# Mutating a nanobody against an SCP2 domain

The surface this nanobody covers, on an SCP2 domain-containing protein from Actinomycetota, combines a largely hydrophobic patch on helices with an exposed stretch of backbone and nearby charged strand residues. Nothing here is measured: all structures and binding effects are computational predictions.

Target sequence: MVKKIKYLSDEWIEKLNSVAQSHKGLSEATNDIELVIEYRVIGETIIAWQIKINKGDIDISFRGDSEPDVWFETNLSTAVSLFEGKINPLTAIIEGTMDIGGDPRKLLEKSIVFEQLDNLFETIRPVTGINVR

Starting nanobody: QVQLVESGGGLVRTGGSLRLSCAASGSSSSFFSFKWYRQAPGLQREWIATIITPELIGYASSVEGRFTGSRENEETVYLYLNNLEPEDTAVYYCEVYDSRERRRYWGQGTQVTVSS

Folding the sequences together gives this model.
């Protein structure tokens, strides 16, 4: 039986961070960027986690004391659909199923960063379980 | 304090065109997105367009192909209404979203009346 890592668990965040720290495309795309991106998933509780970019160095963790430069907020169903690539992030923003805040121009002007972040999520998707208990 | 002003409404015959304008002003320059809505008498307000950047614009299916949005700058957007029909008669509202403060502001609306 292939064991999958539960989406948004401690283990999942640790795995994503490990993959991100060795991801050359993302490191190269962010070599001149300092940015804190925050993802908020709203359900019975709020799960907030961050991608911290410091000139190519990537650190992924649950939210601590760092204030985000840009943040995204969805419910769990939308977060899952976005992670699985079933819906387009732009469509979600336009239709209001994903809120965005802070200074989104810091990220929107960096199309290559979006591409590398999508690539990162694709890498972890095969080992991620959505309904694993 | 943000103020939002729509303009460009008026009376037009079926098949005609109008350009609506929406201008936001105030102390904030964090205007992320503009939305256009319309409300006909006795009906609920209907979303018709979202304008994020000059290249990122979405439309409701009811107006796609006939209405075109554009964004001139951080504070100003337009909505071009083409091939107008009597069913397009409504008060058209603009909403701006300030992403830094997470606040939405609405204008007072501009009346569009399409005659047969």
């Amino acid at each position: 039986m292939v064991k999958k890592i539960k989406y948004l668990s401690d283990e999942w965040i640790e795995k994503l961070n490990s993959v991100a720290q060795s991801h050359k495309g993302l490191s190269e795309a962010t070599n001149d960027i300092e940015l804190v991106i925050e993802y908020r998933v709203i359900g019975e509780t709020i799960i907030a986690w961050q991608i911290k970019i410091n000139k190519g160095d990537i650190d992924i963790s649950f939210r601590g004391d760092s204030e985000p430069d840009v943040w995204f907020e969805t419910n769990l169903s939308t977060a899952v659909s976005l992670f699985e690539g079933k819906i387009n992030p732009l469509t979600a923003i336009i239709e209001g199923t994903m809120d965005i805040g802070g200074d989104p121009r810091k990220l929107l002007e960096k199309s290559i960063v979006f591409e590398q972040l999508d690539n990162l999520f694709e890498t972890i998707r095969p080992v991620t379980g959505i309904n694993v208990r | 304090q943000v103020q939002l002003v729509e303009s460009g409404g008026g009376l037009v015959r079926t098949g005609g065109s109008l350009r609506l304008s929406c201008a936001a002003s105030g102390s904030s320059s964090s205007f992320f997105s503009f939305k256009w809505y319309r409300q006909a008498p006795g009906l609920q307000r209907e979303w018709i367009a979202t304008i994020i950047t000059p290249e990122l614009i979405g439309y409701a299916s009811s107006v796609e192909g006939r209405f075109t949005g554009s964004r001139e700058n951080e504070e100003t957007v337009y909505l071009y209404l083409n091939n107008l029909e009597p069913e397009d008669t409504a008060v058209y509202y603009c909403e701006v979203y300030d992403s830094r403060e997470r606040r939405r502001y609405w204008g007072q609306g501009t009346q569009v009346t399409v005659s047969s």

Numbering runs sequentially along each chain and follows no antibody scheme. All mutations are in the binder, and each variant is compared with the parent sequence, the best design so far.

## F32N and S99T

Binder F32 packs against target I93, I100, P104 and L108, while binder S99 touches target G101 and P104 and hydrogen-bonds to G102. What do F32N and S99T do together?

Prediction: Computed binding drops sharply, and no reliable pose emerges. Losing a ring from the hydrophobic patch is a plausible cause, though the two effects are not separated.

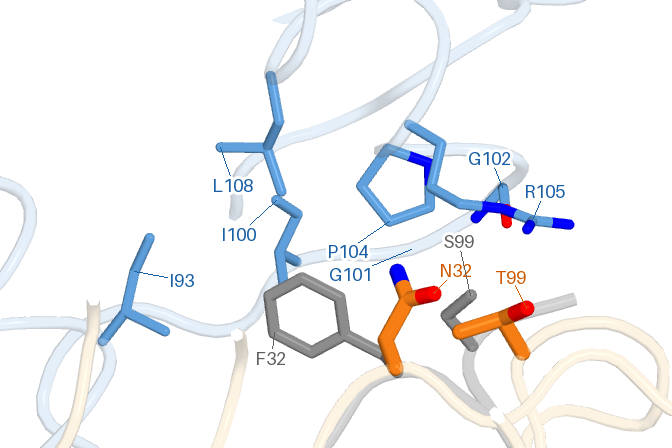
F32N and S99T overlaid on the parent pose near target I93, G102 and P104, with old side chains gray, new ones orange and target residues blue. These views use one predicted model apiece and draw its polar contacts as dashes; some don't hold up in repeat predictions, and the text doesn't count them.

## S99N

Binder S99 makes two hydrogen bonds with the backbone of target G102. How does S99N fare?

Prediction: The calculation strongly disfavors it and cannot place the binder with confidence. Asparagine may be too large to sit so close to the target backbone.

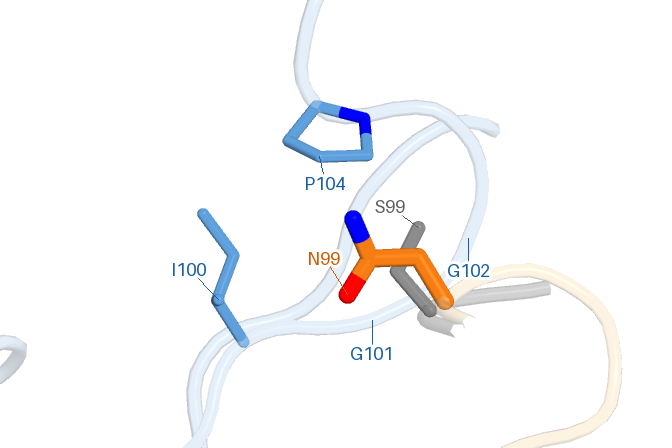
S99N overlaid on the parent pose beside target G101, G102 and P104.

## L56F and G58F

In the binder's CDR2, L56 rests on target L90 and G58 grazes target I94. What follows from L56F and G58F?

Prediction: The effect is strongly negative, leaving the pose uncertain. One or both rings may crowd the helical surface.

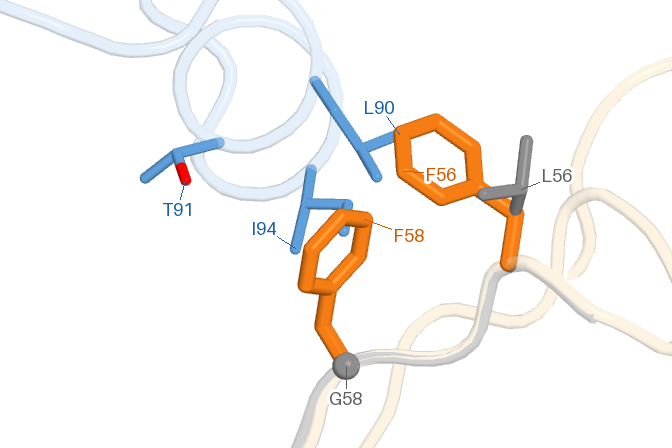
L56F and G58F overlaid on the parent pose near target L90, T91 and I94.

## S99T

Binder S99 lies against target G101, G102 and P104. What does S99T do alone?

Prediction: It comes out behind, without a dependable pose. Threonine keeps the hydroxyl, so its added methyl may be awkward in this setting.

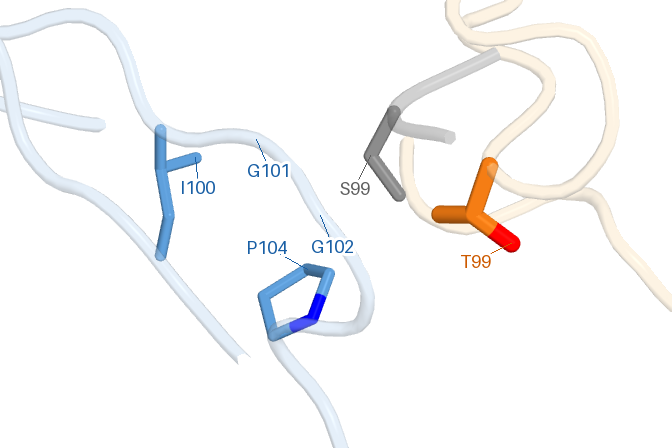
S99T beside target I100, G101, G102 and P104.

## F32R and R100S

Binder F32 occupies the hydrophobic patch, and binder R100 shares a backbone hydrogen bond with target G102. What happens with F32R and R100S?

Prediction: Computed binding falls steeply, and no convincing complex forms. A charge among hydrophobic side chains is probably costly, although R100S may contribute.

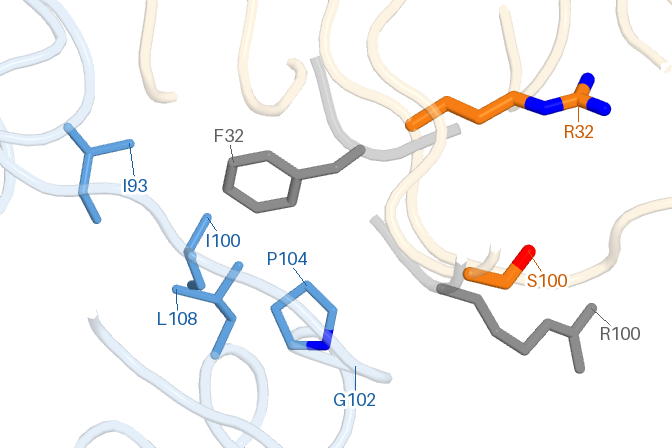
F32R and R100S overlaid on the parent pose near target I93, I100, G102 and L108.

## L56V

Binder L56 contacts target L90. How does the shorter side chain of L56V compare?

Prediction: Computed binding goes up, and L56V enters the parent sequence. Valine still touches target L90, so the contacts alone do not explain the gain.

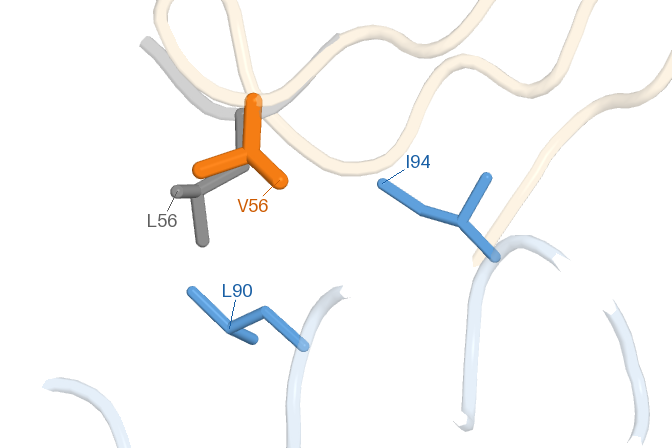
L56V beside target L90 and I94.

## F31Y and S99T

Binder F31 has no lasting target contact, while binder S99 meets target G101, G102 and P104. What is the effect of F31Y with S99T?

Prediction: The pair is disfavored. Binder Y31 reaches target P104 and R105, and binder T99 keeps both hydrogen bonds but leaves target P104. Although binder V56 gains target I94 and L108, binder F32 loses target I93, I100 and P104, which may outweigh the additions.

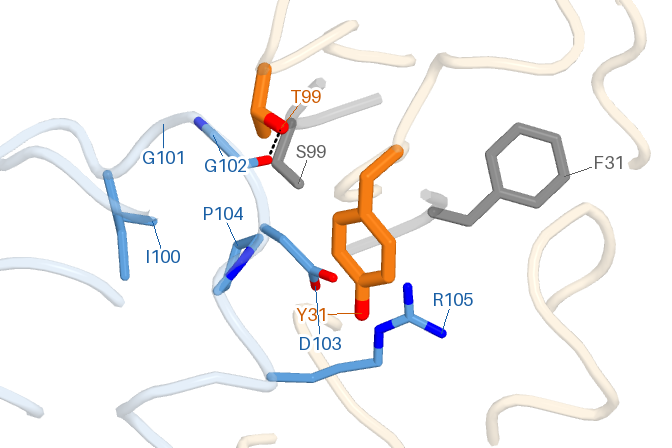
F31Y and S99T near target G101, G102, P104 and R105.

## T50I and I57V

Binder T50 packs against target I94 and hydrogen-bonds to its backbone, while binder I57 only brushes it. How do T50I and I57V fare?

Prediction: The variant comes out far behind. In a shifted pose, binder I50 touches target I93 and I94, V57 makes no steady contact, and binder F32 and V56 lose packing. Isoleucine cannot supply threonine's hydrogen bond, which may matter even though binder K35 now bonds to target I94.

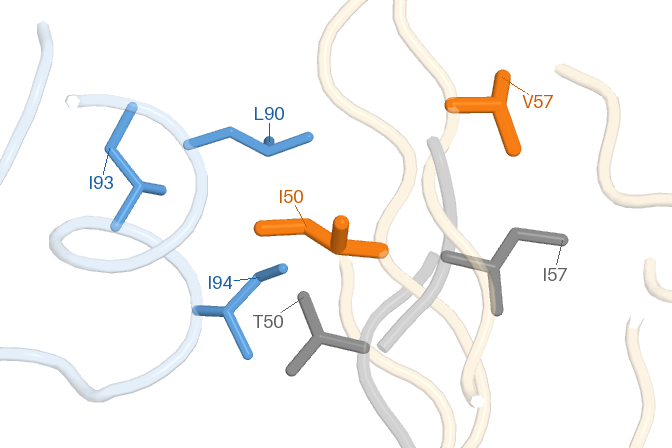
T50I and I57V near target L90, I93 and I94.

## S99T on the L56V background

Binder S99 still touches target G101 and P104 and bonds to G102. What does S99T alone do in this parent sequence?

Prediction: The effect is large and negative. The pose moves, binder T99 retains only target P104, and binder Y97 loses its hydrogen bond to target I100. Poorer pairing with the exposed backbone is a likely reason.

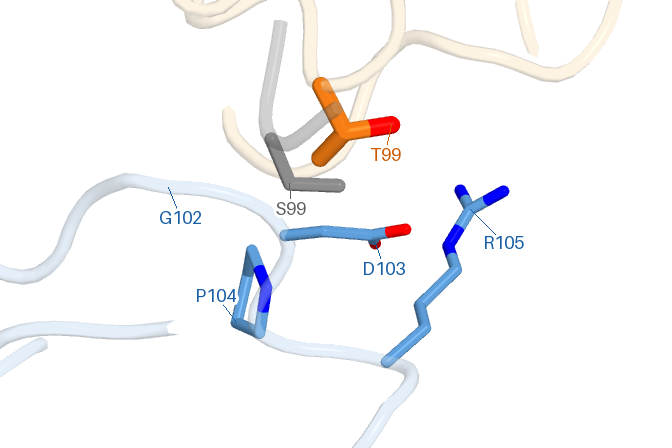
S99T near target G102, D103, P104 and R105, with the parent overlaid on the new pose.

## S99T and R100L

Binder S99 bonds to target G102, and in this parent sequence binder R100 forms a salt bridge with target D103. What comes of S99T with R100L?

Prediction: Computed binding goes down. Binder T99 keeps the hydrogen bonds, while L100 lies against target G102 and D103. Trading a charge pair for nonpolar contact may account for part of the loss.

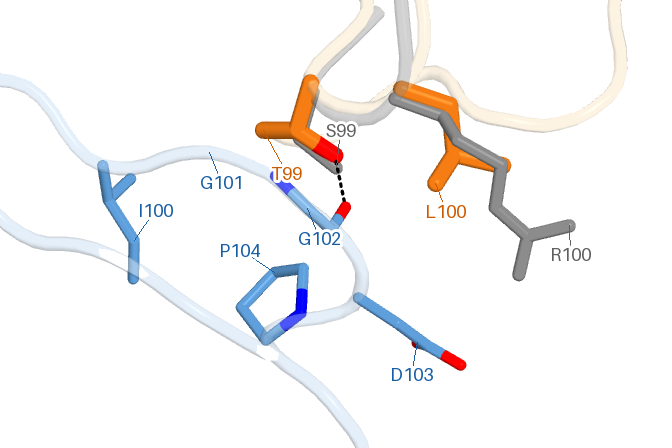
S99T and R100L near target G101, G102, D103 and P104.

## S33M and S99T

Binder S33 makes no consistent target contact, and binder S99 sits against target G101, G102 and P104. What do S33M and S99T do together?

Prediction: The calculation favors the pair, and both mutations join the parent sequence. In a shifted pose, binder M33 reaches target I93 and binder T99 touches target D103 and P104. The bonds from binder positions 97 and 99 disappear, and binder F32 leaves target I93 and I100. Since S99T alone is disfavored on the same background, methionine appears to make the difference, perhaps through its hydrophobic reach.

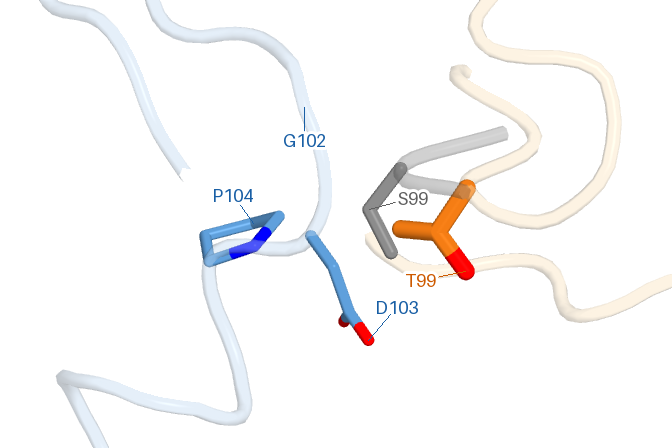
S99T near target G102, D103 and P104, with the parent overlaid on the new pose.

## M33W and T50F

Binder M33 touches target I93, and binder T50 packs against and bonds to target I94. What results from M33W and T50F?

Prediction: Computed binding drops heavily, with no trustworthy pose. Two large rings may not fit here, and the threonine hydroxyl is also gone.

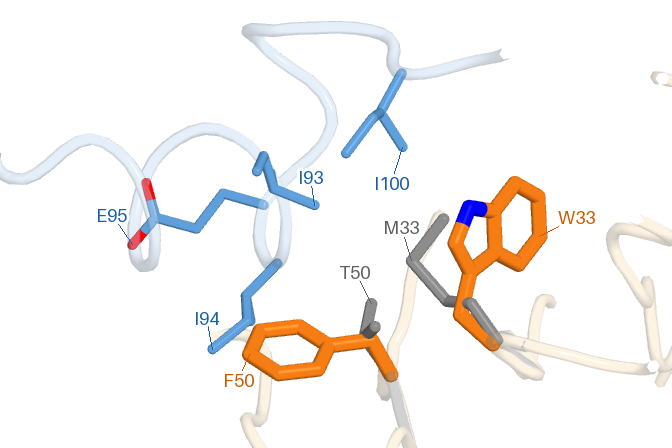
M33W and T50F overlaid on the parent pose near target I93, I94, E95 and I100.

## F31Y and I52F

The backbone of binder F31 hydrogen-bonds to target R105, while binder I52 skims target L90, I93 and I94. How do F31Y and I52F compare?

Prediction: The variant comes out ahead and becomes the parent sequence. The pose shifts, with binder Y31 against target P104 and R105, and binder F52 against target I93, I100, P104 and L108. Binder F32 withdraws, and binder Y97 regains its bond to target I100. The new phenylalanine seems to take over the hydrophobic patch, though neither mutation is tested alone.

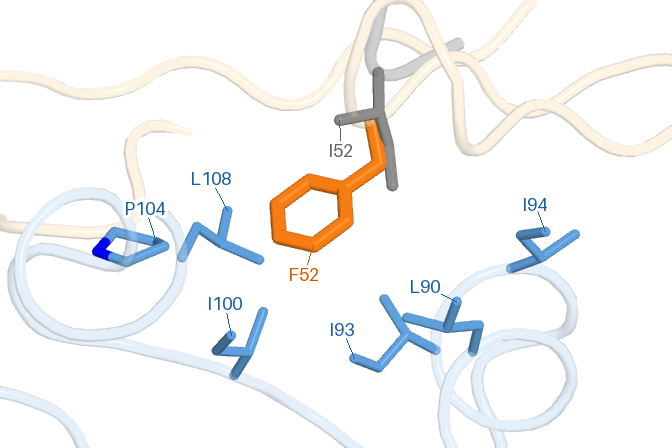
I52F among target L90, I93, I94, I100, P104 and L108.

## T99S and R102G

Binder T99 now touches target G101 and P104 and bonds to G102. Binder R102, despite lying near target R40, packs against target W71 and forms salt bridges with target E73 and D99. What do T99S and R102G do?

Prediction: They are strongly disfavored. Binder S99 keeps the hydrogen bonds but loses its packing, binder G102 has no stable contact, and binder Y97 loses its bond. The missing salt bridges probably contribute, but the effects are not separated.

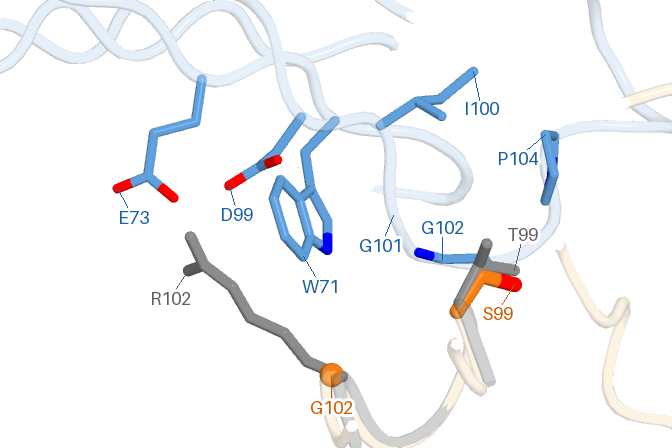
T99S and R102G near target W71, E73, D99 and G102.

## V56E and G58Y

Binder V56 rests on target L90 and I94, and binder G58 just reaches the latter. What happens with V56E and G58Y?

Prediction: The variant falls far behind, and its placement is uncertain. A carboxylate facing hydrophobic residues, a ring replacing glycine, or both could be responsible.

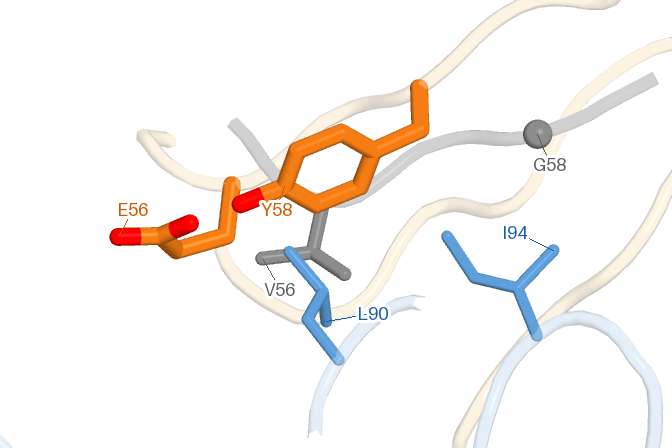
V56E and G58Y beside target L90 and I94.

## T99V

Binder T99 makes two hydrogen bonds with target G102. How does T99V, which swaps its hydroxyl for a methyl, fare?

Prediction: Computed binding goes down sharply. Valine packs against target I100, G101 and P104, but both bonds vanish. Because the shapes are so similar, the hydroxyl is probably what matters.

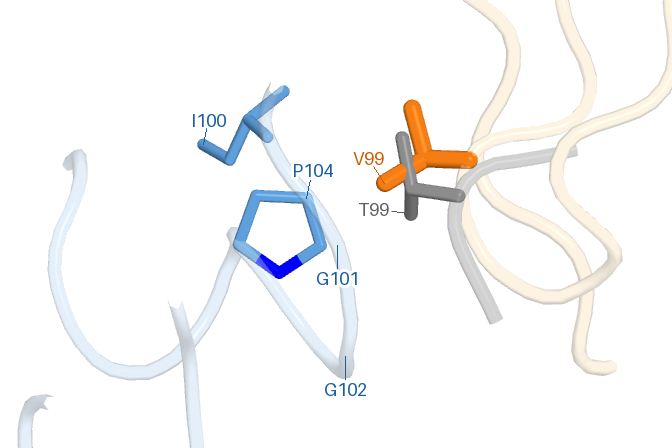
T99V beside target I100, G101, G102 and P104.

## F52W and R100L

Binder F52 contacts target I93, I100, P104 and L108, and binder R100 pairs its backbone with target G102. What follows from F52W and R100L?

Prediction: The effect is negative. Tryptophan reaches the same residues, while leucine touches target G102 without the hydrogen bond. That loss or a tighter fit for the larger ring could explain the result.

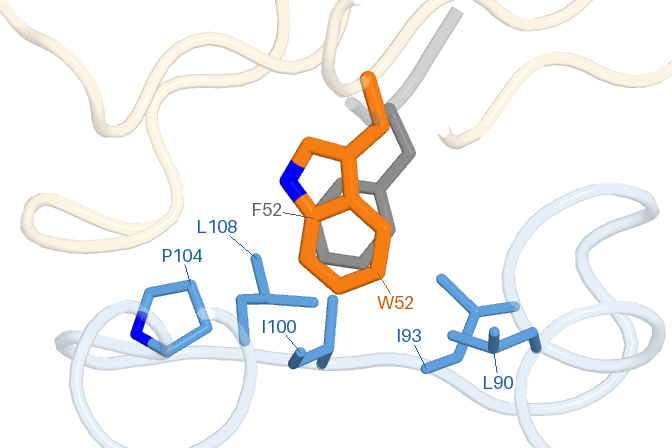
F52W among target L90, I93, I100, P104 and L108.

## E55R

Binder E55 has no persistent target contact. What does the charge reversal E55R do?

Prediction: Computed binding is essentially unchanged, and the parent sequence stays. Binder E74 adds packing against target R105, but the new arginine finds no steady partner, which probably explains the indifference.

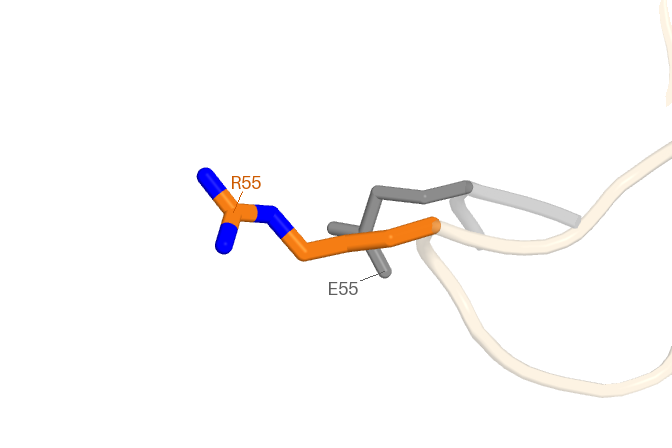
E55R, with no target residue near enough to draw.

## The resulting design

The best design carries F31Y, S33M, I52F, L56V and S99T. It comes out far ahead of the start in the prediction, with a confidently modelled interface.

Final nanobody: QVQLVESGGGLVRTGGSLRLSCAASGSSSSYFMFKWYRQAPGLQREWIATIFTPEVIGYASSVEGRFTGSRENEETVYLYLNNLEPEDTAVYYCEVYDTRERRRYWGQGTQVTVSS

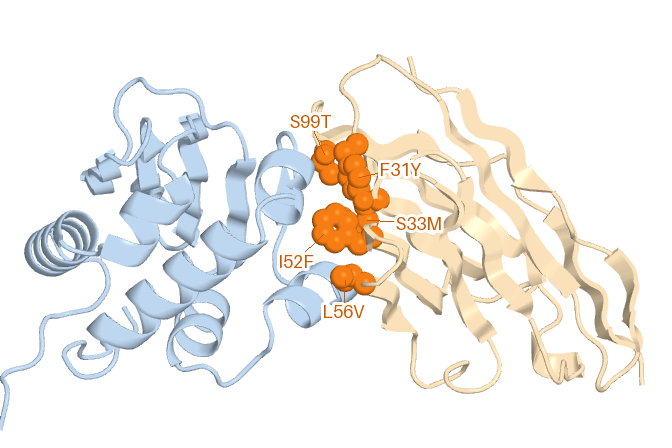
The final complex, with the target pale blue, the binder pale orange and side chains that differ from the start as orange spheres.

## What does this target want from a binder?

The predictions favor an aromatic ring on the patch formed by target I93, I100, P104 and L108, supplied first by binder F32 and finally by F52. Around it, they favor moderate hydrophobic side chains at binder positions 33 and 56, with binder T50 bonding to target I94 and binder Y31 covering target P104 and R105.

Along the exposed backbone, the calculations prefer a small hydroxyl-bearing residue at binder position 99, with threonine favored only once M33 accompanies it. Binder Y97 and R100 add hydrogen bonds there. Charges pair at the edges: binder R102 with target E73 and D99, and binder E74 with target R105.

The predictions disfavor asparagine or valine at binder position 99. On the less certain evidence of paired mutations, they also argue against polar or charged replacements for the central ring, bulky aromatics at binder positions 33, 50, 56 and 58, a negative charge at 56, and removal of binder T50, R100 or R102.